The target was a protein from Chloroflexota annotated as the transcriptional activator HlyU. The site comprised several strands, their adjoining loops and part of a helix near the C terminus. The binder was an antibody Fv with a heavy chain (HC) and a light chain (LC).

Target sequence: MSFLKKLFGSSEQSQDRDGIYLYIQSNQTGEVIQLRIHRYNDLSRADTGGFYVRKVVVGERGFDRMEAEFTFDRNRQMTSHDISGGKLVEREDYDAYQQQKTADQE

Starting design: VH: QVQLVQSGAEVKKPGASVKVSCKASGYTFTSYLMHWVRQAPGQGLEWMGYINLYTGLTKYNEKFRGKATMTSDTSASTAYMELSSLRSDDTAVYYCARLDEGDSFFAYWGQGTTVTVSS VL: DIVMTQSPSTLSASVGDRVTITCKASQDINNELAWYQQKPGKAPKLLISDATKLQSGVPSRFSGSGSGTEFTLTISSLQPDDFATYFCQQSYLFPATFGQGTKLEIK

The two are predicted to dock like this:
């Protein structure tokens, strides 16, 4: 399983039908963190007929705390975000951060 | 107290390059991103990008990709921005800036470095 | 990129006046907006963060309001020290973008 997981690890996200993947960058440190939100289990129903979720994320290197709220329409498409201490970024930013982090390890 | 102290004014000819420095004090240098912001004469402010002072990773506003190169010397607590192939429309004041802890906005600014590009 | 549009470009006013400067975003930015004051030859000074949060040391005559796409900076009773240029800035998405500025001049 470990060997097969390594071979297919990069494709697990694209095959996760229940996951919503979001990426947050710490404003302070630039650390980029991947969030997985379960489409059905993690979302709370909003008064508007859509959904929301709140997440607290602590930065690994700087121990900074980020508070995020994501709002979704009834089709579970994100309509807004409010991230204290961080900014919404793209998967490409996460991949770049991970690549640079790996390159700096000795 | 957080302080950002920049290098002095520069006068350059078209085609030259310039390297602006920003020396930080009063905080842990590698714990915060260093941003660069430009202001052309009589114009507004433009965010140029940042450098992650721990990893060296940079993010550029696409407008300045290939024009600006951001680097650092962590042992000197100094960030650098180099502008290449200078043109007259690169004449501006260039600021380094840092966010406040837990904030999204620039609380700390260098005094600015005026770069003048003229024949 | 999110375009920030300030109005007016120049505002003439007298000491004691109430002045209002507006900033419009090209899309919803929630409350991720700051206001800066800049005097000639000086770096910008952060006045208000997150649309309404007054920074430490900033006089209470300054206030911010708005959310979504439209924001205002208000100076309730203009003082001589307030003649400067004011910028709004969004931090909702990269790249961070600024308004073109409002120059507040003595009448």
């Amino acid at each position: 399983m470990s060997f097969l997981k390594k071979l297919f690890g990069s494709s697990e996200q694209s095959q996760d039908r229940d996951g919503i993947y979001l990426y947050i960058q710490s404003n302070q440190t630039g650390e980029v963190i991947q969030l997985r939100i379960h489409r059905y289990n993690d979302l709370s129903r909003a008064d508007t007929g859509g959904f929301y979720v709140r997440k607290v994320v602590v930065g690994e290197r700087g121990f900074d705390r980020m508070e995020a709220e994501f709002t979704f329409d009834r089709n579970r498409q994100m309509t807004s975000h409010d991230i204290s201490g961080g900014k919404l970024v793209e998967r490409e930013d996460y991949d770049a951060y991970q690549q640079q982090k790996t390159a700096d390890q000795e | 107290q957080v302080q950002l102290v920049q290098s002095g004014a520069e006068v350059k000819k078209p085609g030259a390059s310039v390297k602006v420095s920003c020396k930080a004090s009063g905080y842990t240098f590698t714990s915060y991103l260093m941003h660069w912001v430009r202001q052309a004469p009589g114009q507004g402010l433009e965010w140029m990008g940042y450098i992650n002072l721990y990893t060296g990773l940079t993010k550029y506003n696409e407008k300045f990709r290939g024009k600006a190169t951001m680097t650092s010397d962590t042992s000197a607590s100094t960030a650098y921005m180099e502008l290449s192939s200078l043109r007259s429309d690169d004449t501006a004041v260039y600021y380094c800036a840092r966010l406040d802890e837990g904030d999204s906005f620039f609380a700390y600014w260098g005094q600015g470095t005026t770069v003048t590009v003229s024949s | 990129d999110i375009v920030m549009t300030q109005s007016p470009s120049t505002l003439s006013a007298s000491v004691g006046d109430r002045v209002t400067i507006t900033c419009k975003a090209s899309q919803d930015i929630n409350n991720e907006l700051a206001w800066y004051q800049q005097k000639p030859g000086k770096a910008p000074k952060l006045l208000i963060s997150d649309a309404t949060k007054l920074q430490s040391g900033v006089p209470s005559r300054f206030s911010g309001s708005g959310s979504g796409t439209e924001f205002t900076l208000t100076i309730s009773s203009l003082q001589p020290d307030d003649f400067a240029t004011y910028f709004c800035q969004q931090s909702y998405l990269f790249p961070a973008t600024f308004g073109q500025g409002t120059k507040l001049e003595i009448k």

Residues were numbered sequentially along each chain, not by an antibody convention. All structures and changes in binding were computed, and none was measured. Each trial was made on the best design so far and compared with it.

## Trial 1: HC L33→Y

There was reason to expect that HC L33→Y made binding much weaker. The CDR-H1 leucine had rested against target T29 and G30, its backbone hydrogen-bonded to that of target Q28. The variant could not be placed reliably, but such a close approach to the loop may have left no room for a tyrosine ring.

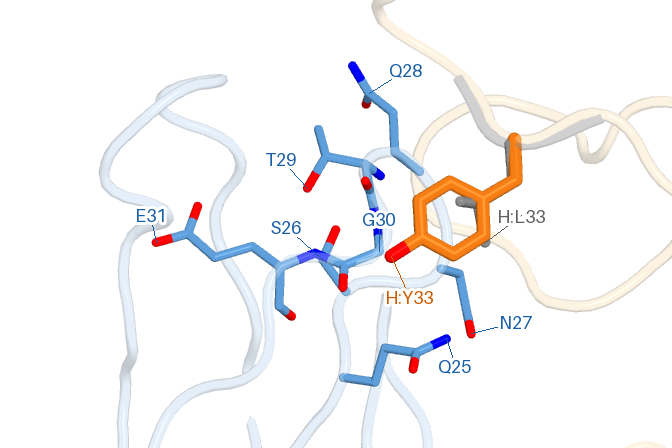
HC L33→Y overlaid on the earlier pose near target Q28, T29 and G30, with the old side chain gray, the new one orange and target residues blue. In every panel, a dashed line is a polar contact in that particular model; the description keeps to bonds found in a majority of the models.

## Trial 2: LC F94→I

After LC F94→I, the binder was predicted to hold the target far more loosely than the starting design did. The CDR-L3 phenylalanine had lain against target K87 and V89. No dependable arrangement emerged with isoleucine, whose shorter, branched side chain probably could not cover the same surface.

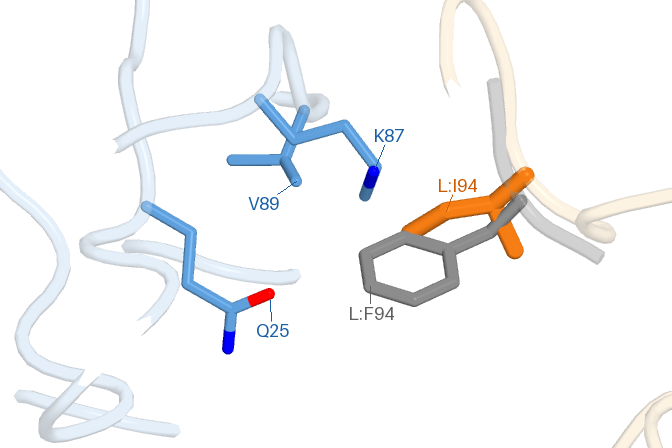
LC F94→I with target Q25, K87 and V89.

## Trial 3: LC S91→Y

Here LC S91→Y sharply lowered predicted binding. The CDR-L3 serine had hydrogen-bonded to target K87 through both backbone and side chain. The variant's contacts were uncertain, although tyrosine would carry its hydroxyl much farther out and might crowd the lysine.

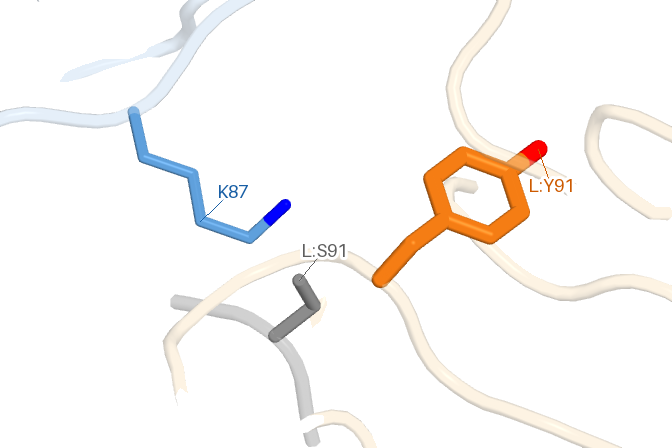
LC S91→Y with target K87.

## Trial 4: HC Y50→K

Upon HC Y50→K, the complex was predicted to form far less readily. The CDR-H2 tyrosine had made a hydrogen bond to target Q25, and the variant lacked a well-defined position on the target. Lysine can also donate hydrogen bonds, but its flexible, charged chain was presumably a poor replacement for a hydroxyl held on a rigid ring.

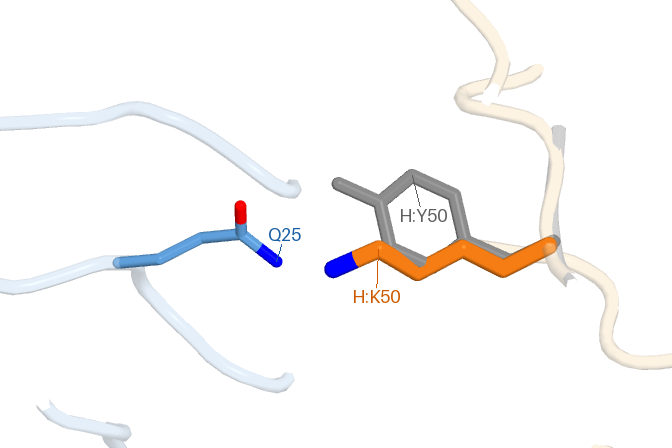
HC Y50→K overlaid on the earlier pose, with target Q25.

## Trial 5: HC L99→R

According to the prediction, the HC L99→R variant bound much worse than the starting design. The CDR-H3 leucine had sat against target N27. No trustworthy complex was obtained, but a longer, charged side chain may have been difficult to bury there.

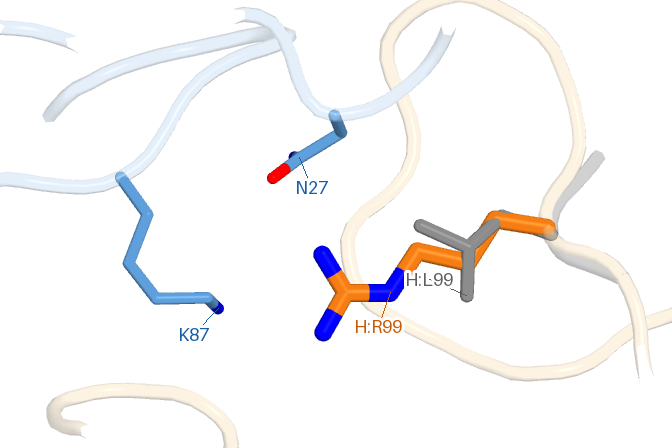
HC L99→R overlaid on the earlier pose, with target N27 and K87.

## Trial 6: HC L33→P and HC Y54→R

Together, HC L33→P and HC Y54→R were expected to weaken binding greatly. The variant's placement was unresolved, and either substitution could have been responsible. Proline lacks an amide hydrogen and might have disrupted the backbone bond to target Q28, while arginine put a positive charge where tyrosine had leaned on target R61.

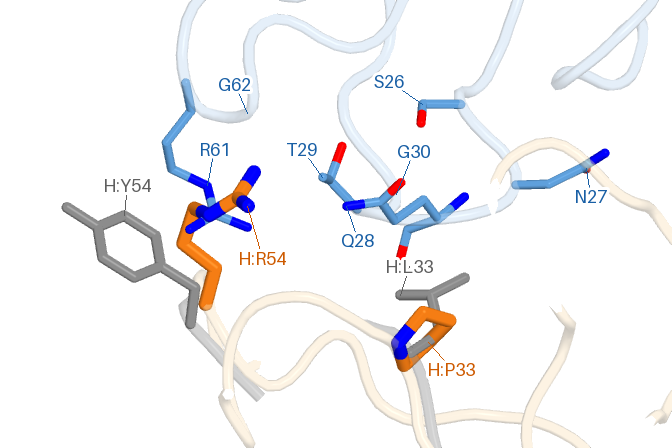
HC L33→P and HC Y54→R overlaid on the earlier pose, with target S26 to G30, R61 and G62.

## Trial 7: HC S31→R

After HC S31→R, the modelled binder held the target more tightly than the starting design did. The CDR-H1 serine had only grazed target Q28, T29 and R61, whereas arginine reached target F63 and packed against it. LC F94 also gained contact with target Q25. The added packing may have accounted for the improvement, and the substitution was carried forward.

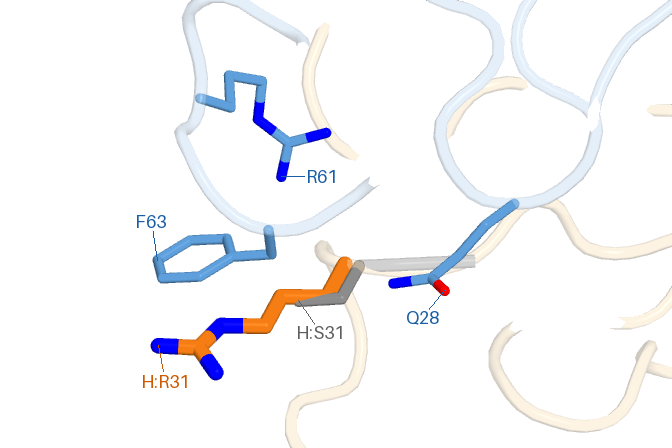
HC S31→R with target Q28, R61 and F63.

## Trial 8: LC N30→R and LC Y92→D

Combining LC N30→R with LC Y92→D lowered computed binding steeply. The asparagine had contacted target D82, and the tyrosine had packed against target H81 while hydrogen-bonding to its backbone and side chain. The new contacts could not be assigned. Aspartate seemed too short to replace the tyrosine, although the two effects were not separated.

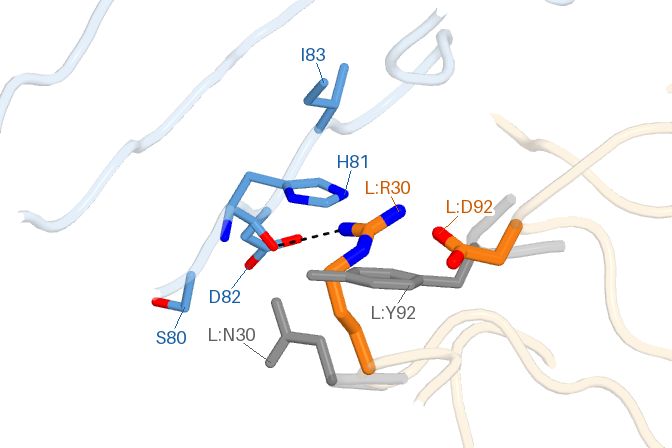
LC N30→R and LC Y92→D with target S80, H81, D82 and I83.

## Trial 9: LC F94→Q

Upon LC F94→Q, the complex was expected to form much less readily. In the best design so far, the ring touched target Q25, K87 and V89, whereas glutamine gave no reliable binding geometry. Taken with the isoleucine result, this suggested a need for a broad aromatic face.

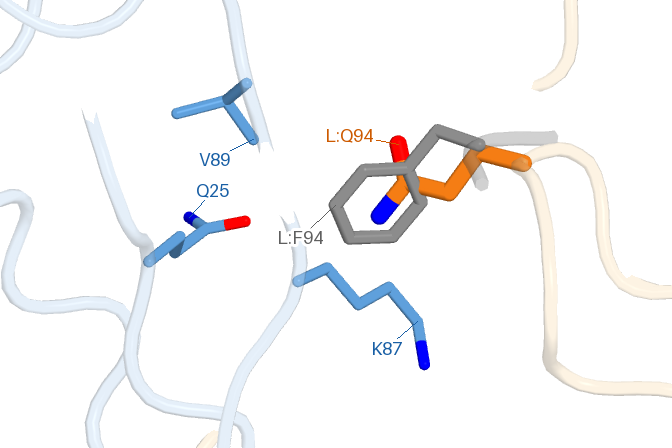
LC F94→Q with target Q25, K87 and V89.

## Trial 10: LC L93→D

The LC L93→D variant was predicted to bind far worse than the best design so far. The leucine had only brushed target H81, K87 and L88, and the variant could not be positioned with confidence. Such light contacts did not explain so large a loss.

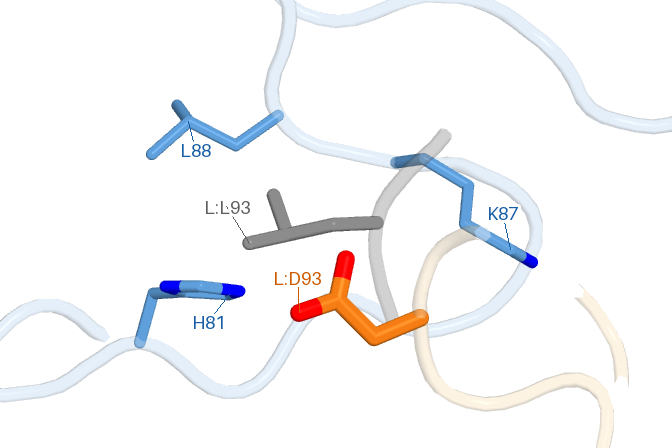
LC L93→D with target H81, K87 and L88.

## Trial 11: LC Y92→N

There was reason to expect much weaker binding with LC Y92→N. The tyrosine's packing and hydrogen bonds with target H81 disappeared, and asparagine merely skimmed target K87. LC S91 also lost a hydrogen bond to that lysine and LC F94 left target Q25, although HC L57 gained contact with target Q100. The tyrosine therefore appeared both to grip the target and to support neighbouring CDR-L3 contacts.

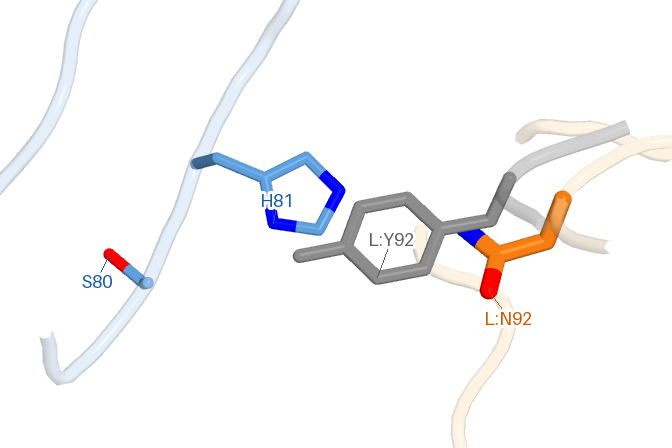
LC Y92→N with target S80 and H81.

## Trial 12: LC A96→E

After LC A96→E, the binder was predicted to hold on more tightly than the best design so far. Alanine had made no consistent contact, whereas glutamate formed a salt bridge with target K87. HC T55 gained packing against target Y97 and Q100, as did HC L57 against the latter. Meanwhile, HC K59 lost its salt bridge to target D93, and LC F94 lost contact with target Q25 and V89. The new charge pair and helix packing plausibly outweighed these losses, and the substitution was retained.

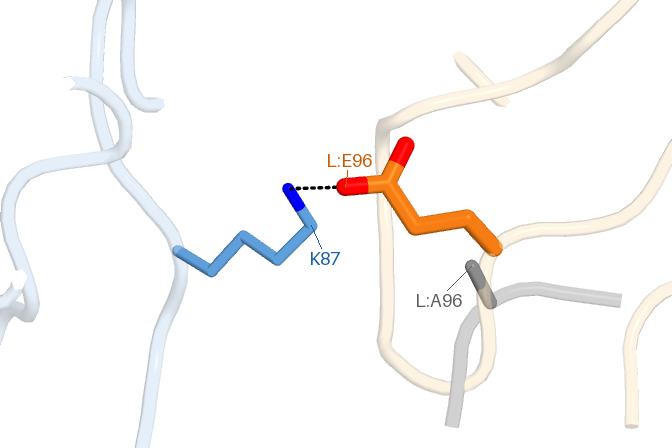
LC A96→E with target K87.

## Trial 13: HC D103→S

Here HC D103→S kept predicted binding about steady. The CDR-H3 aspartate had no persistent target contact, and serine scarcely reached target N27, consistent with a peripheral position. HC R31 no longer lay close to the like charge of target R61, but this brought no evident benefit, and the substitution was not kept.

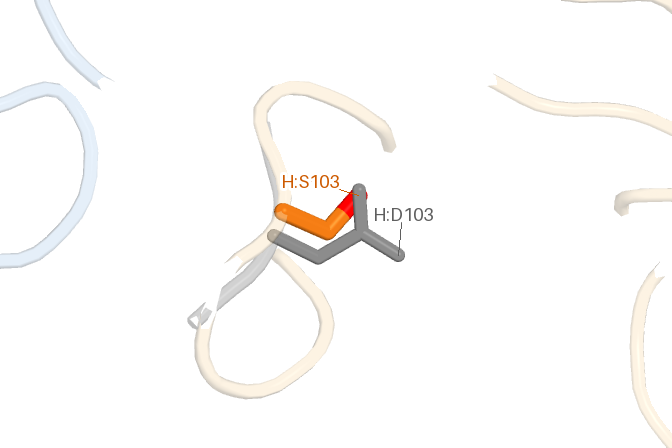
HC D103→S, with no target residue near enough to be drawn.

## Trial 14: HC T30→V and HC R31→I

With HC T30→V and HC R31→I, the modelled complex formed about as readily as before. Valine, like threonine, made only glancing contact with target R61. Isoleucine removed the positive charge near that residue and lightly touched it and target Q28 and T29. By this stage HC R31 no longer packed against target F63, which may explain why it could be replaced. Neither substitution was carried forward.

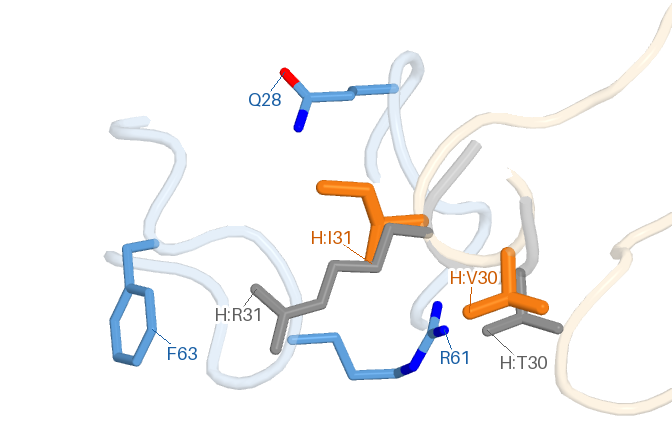
HC T30→V and HC R31→I with target Q28, R61 and F63.

## Trial 15: HC Y54→L

According to the prediction, the HC Y54→L variant bound about as well as the best design so far. Leucine preserved the packing against target R61, suggesting that a ring was unnecessary. HC K59 regained its salt bridge to target D93, LC F94 again met target Q25 and V89, and HC R31 was no longer close to target R61. HC T55, however, lost contact with target Y97. The tyrosine was retained.

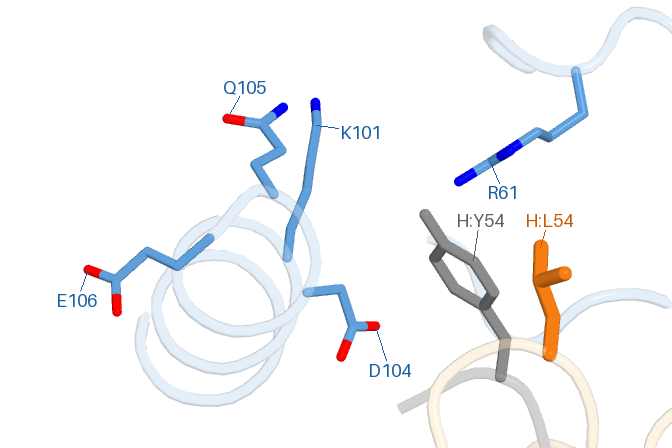
HC Y54→L with target R61, K101, D104, Q105 and E106.

## Trial 16: HC L53→P and LC L93→D

There was reason to expect that HC L53→P with LC L93→D made binding stronger, and both were kept. Neither leucine nor proline at HC 53 made steady target contact, and LC D93 only grazed target K87, so the contacts did not explain the gain. Proline may have stiffened CDR-H2, but it was never tried alone. LC L93→D had been strongly unfavorable in trial 10, before HC P53 and LC E96 were present, so its effect apparently depended on the rest of the design.

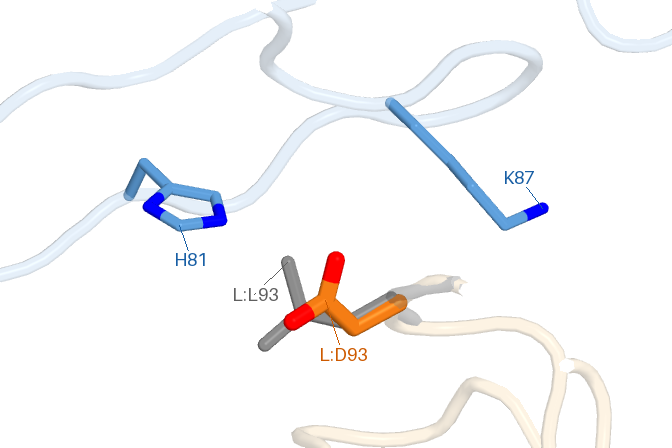
LC L93→D with target H81 and K87.

## The resulting design

The best design overall came from trial 16 and carried HC S31→R, HC L53→P, LC L93→D and LC A96→E. It was predicted to bind far better than the starting design, and its interface was modelled with confidence.

Final design: VH: QVQLVQSGAEVKKPGASVKVSCKASGYTFTRYLMHWVRQAPGQGLEWMGYINPYTGLTKYNEKFRGKATMTSDTSASTAYMELSSLRSDDTAVYYCARLDEGDSFFAYWGQGTTVTVSS VL: DIVMTQSPSTLSASVGDRVTITCKASQDINNELAWYQQKPGKAPKLLISDATKLQSGVPSRFSGSGSGTEFTLTISSLQPDDFATYFCQQSYDFPETFGQGTKLEIK

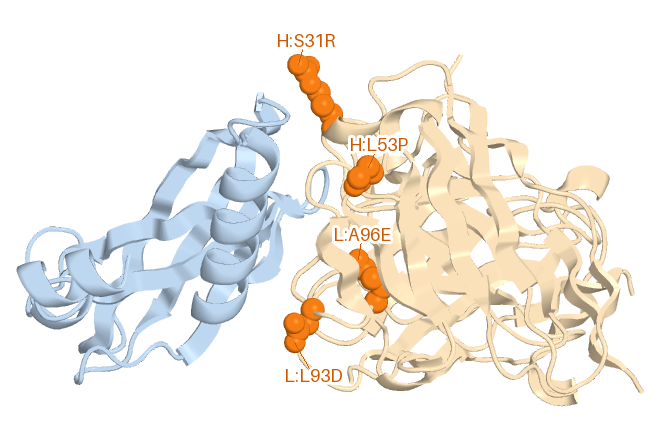
The whole final complex, with the target pale blue, the binder pale orange and side chains that differ from the start shown as orange spheres.

## What the predictions favored

On the light chain, the predictions favored surrounding target K87 with a small hydrogen-bonding residue at LC S91, an aromatic ring at LC F94 and a carboxylate at LC E96. Target H81 was best served by LC Y92, which combined packing with hydrogen bonds.

On the heavy chain, they favored leucines at HC 33 and HC 99 against the target loop from N27 to G30, with the backbone bond to target Q28 intact, and tyrosine at HC 50 for target Q25. HC T55 and HC L57 covered the target helix but were never varied. There was more latitude at HC 30, 31 and 103, and either tyrosine or leucine suited HC 54 beside target R61. HC P53 and LC D93 were supported only as a pair, in a design containing LC E96.

The predictions argued against bulky rings at HC 33 or LC 91, positive charges at HC 50 or HC 99, and the loss of either aromatic side chain at LC 92 or LC 94.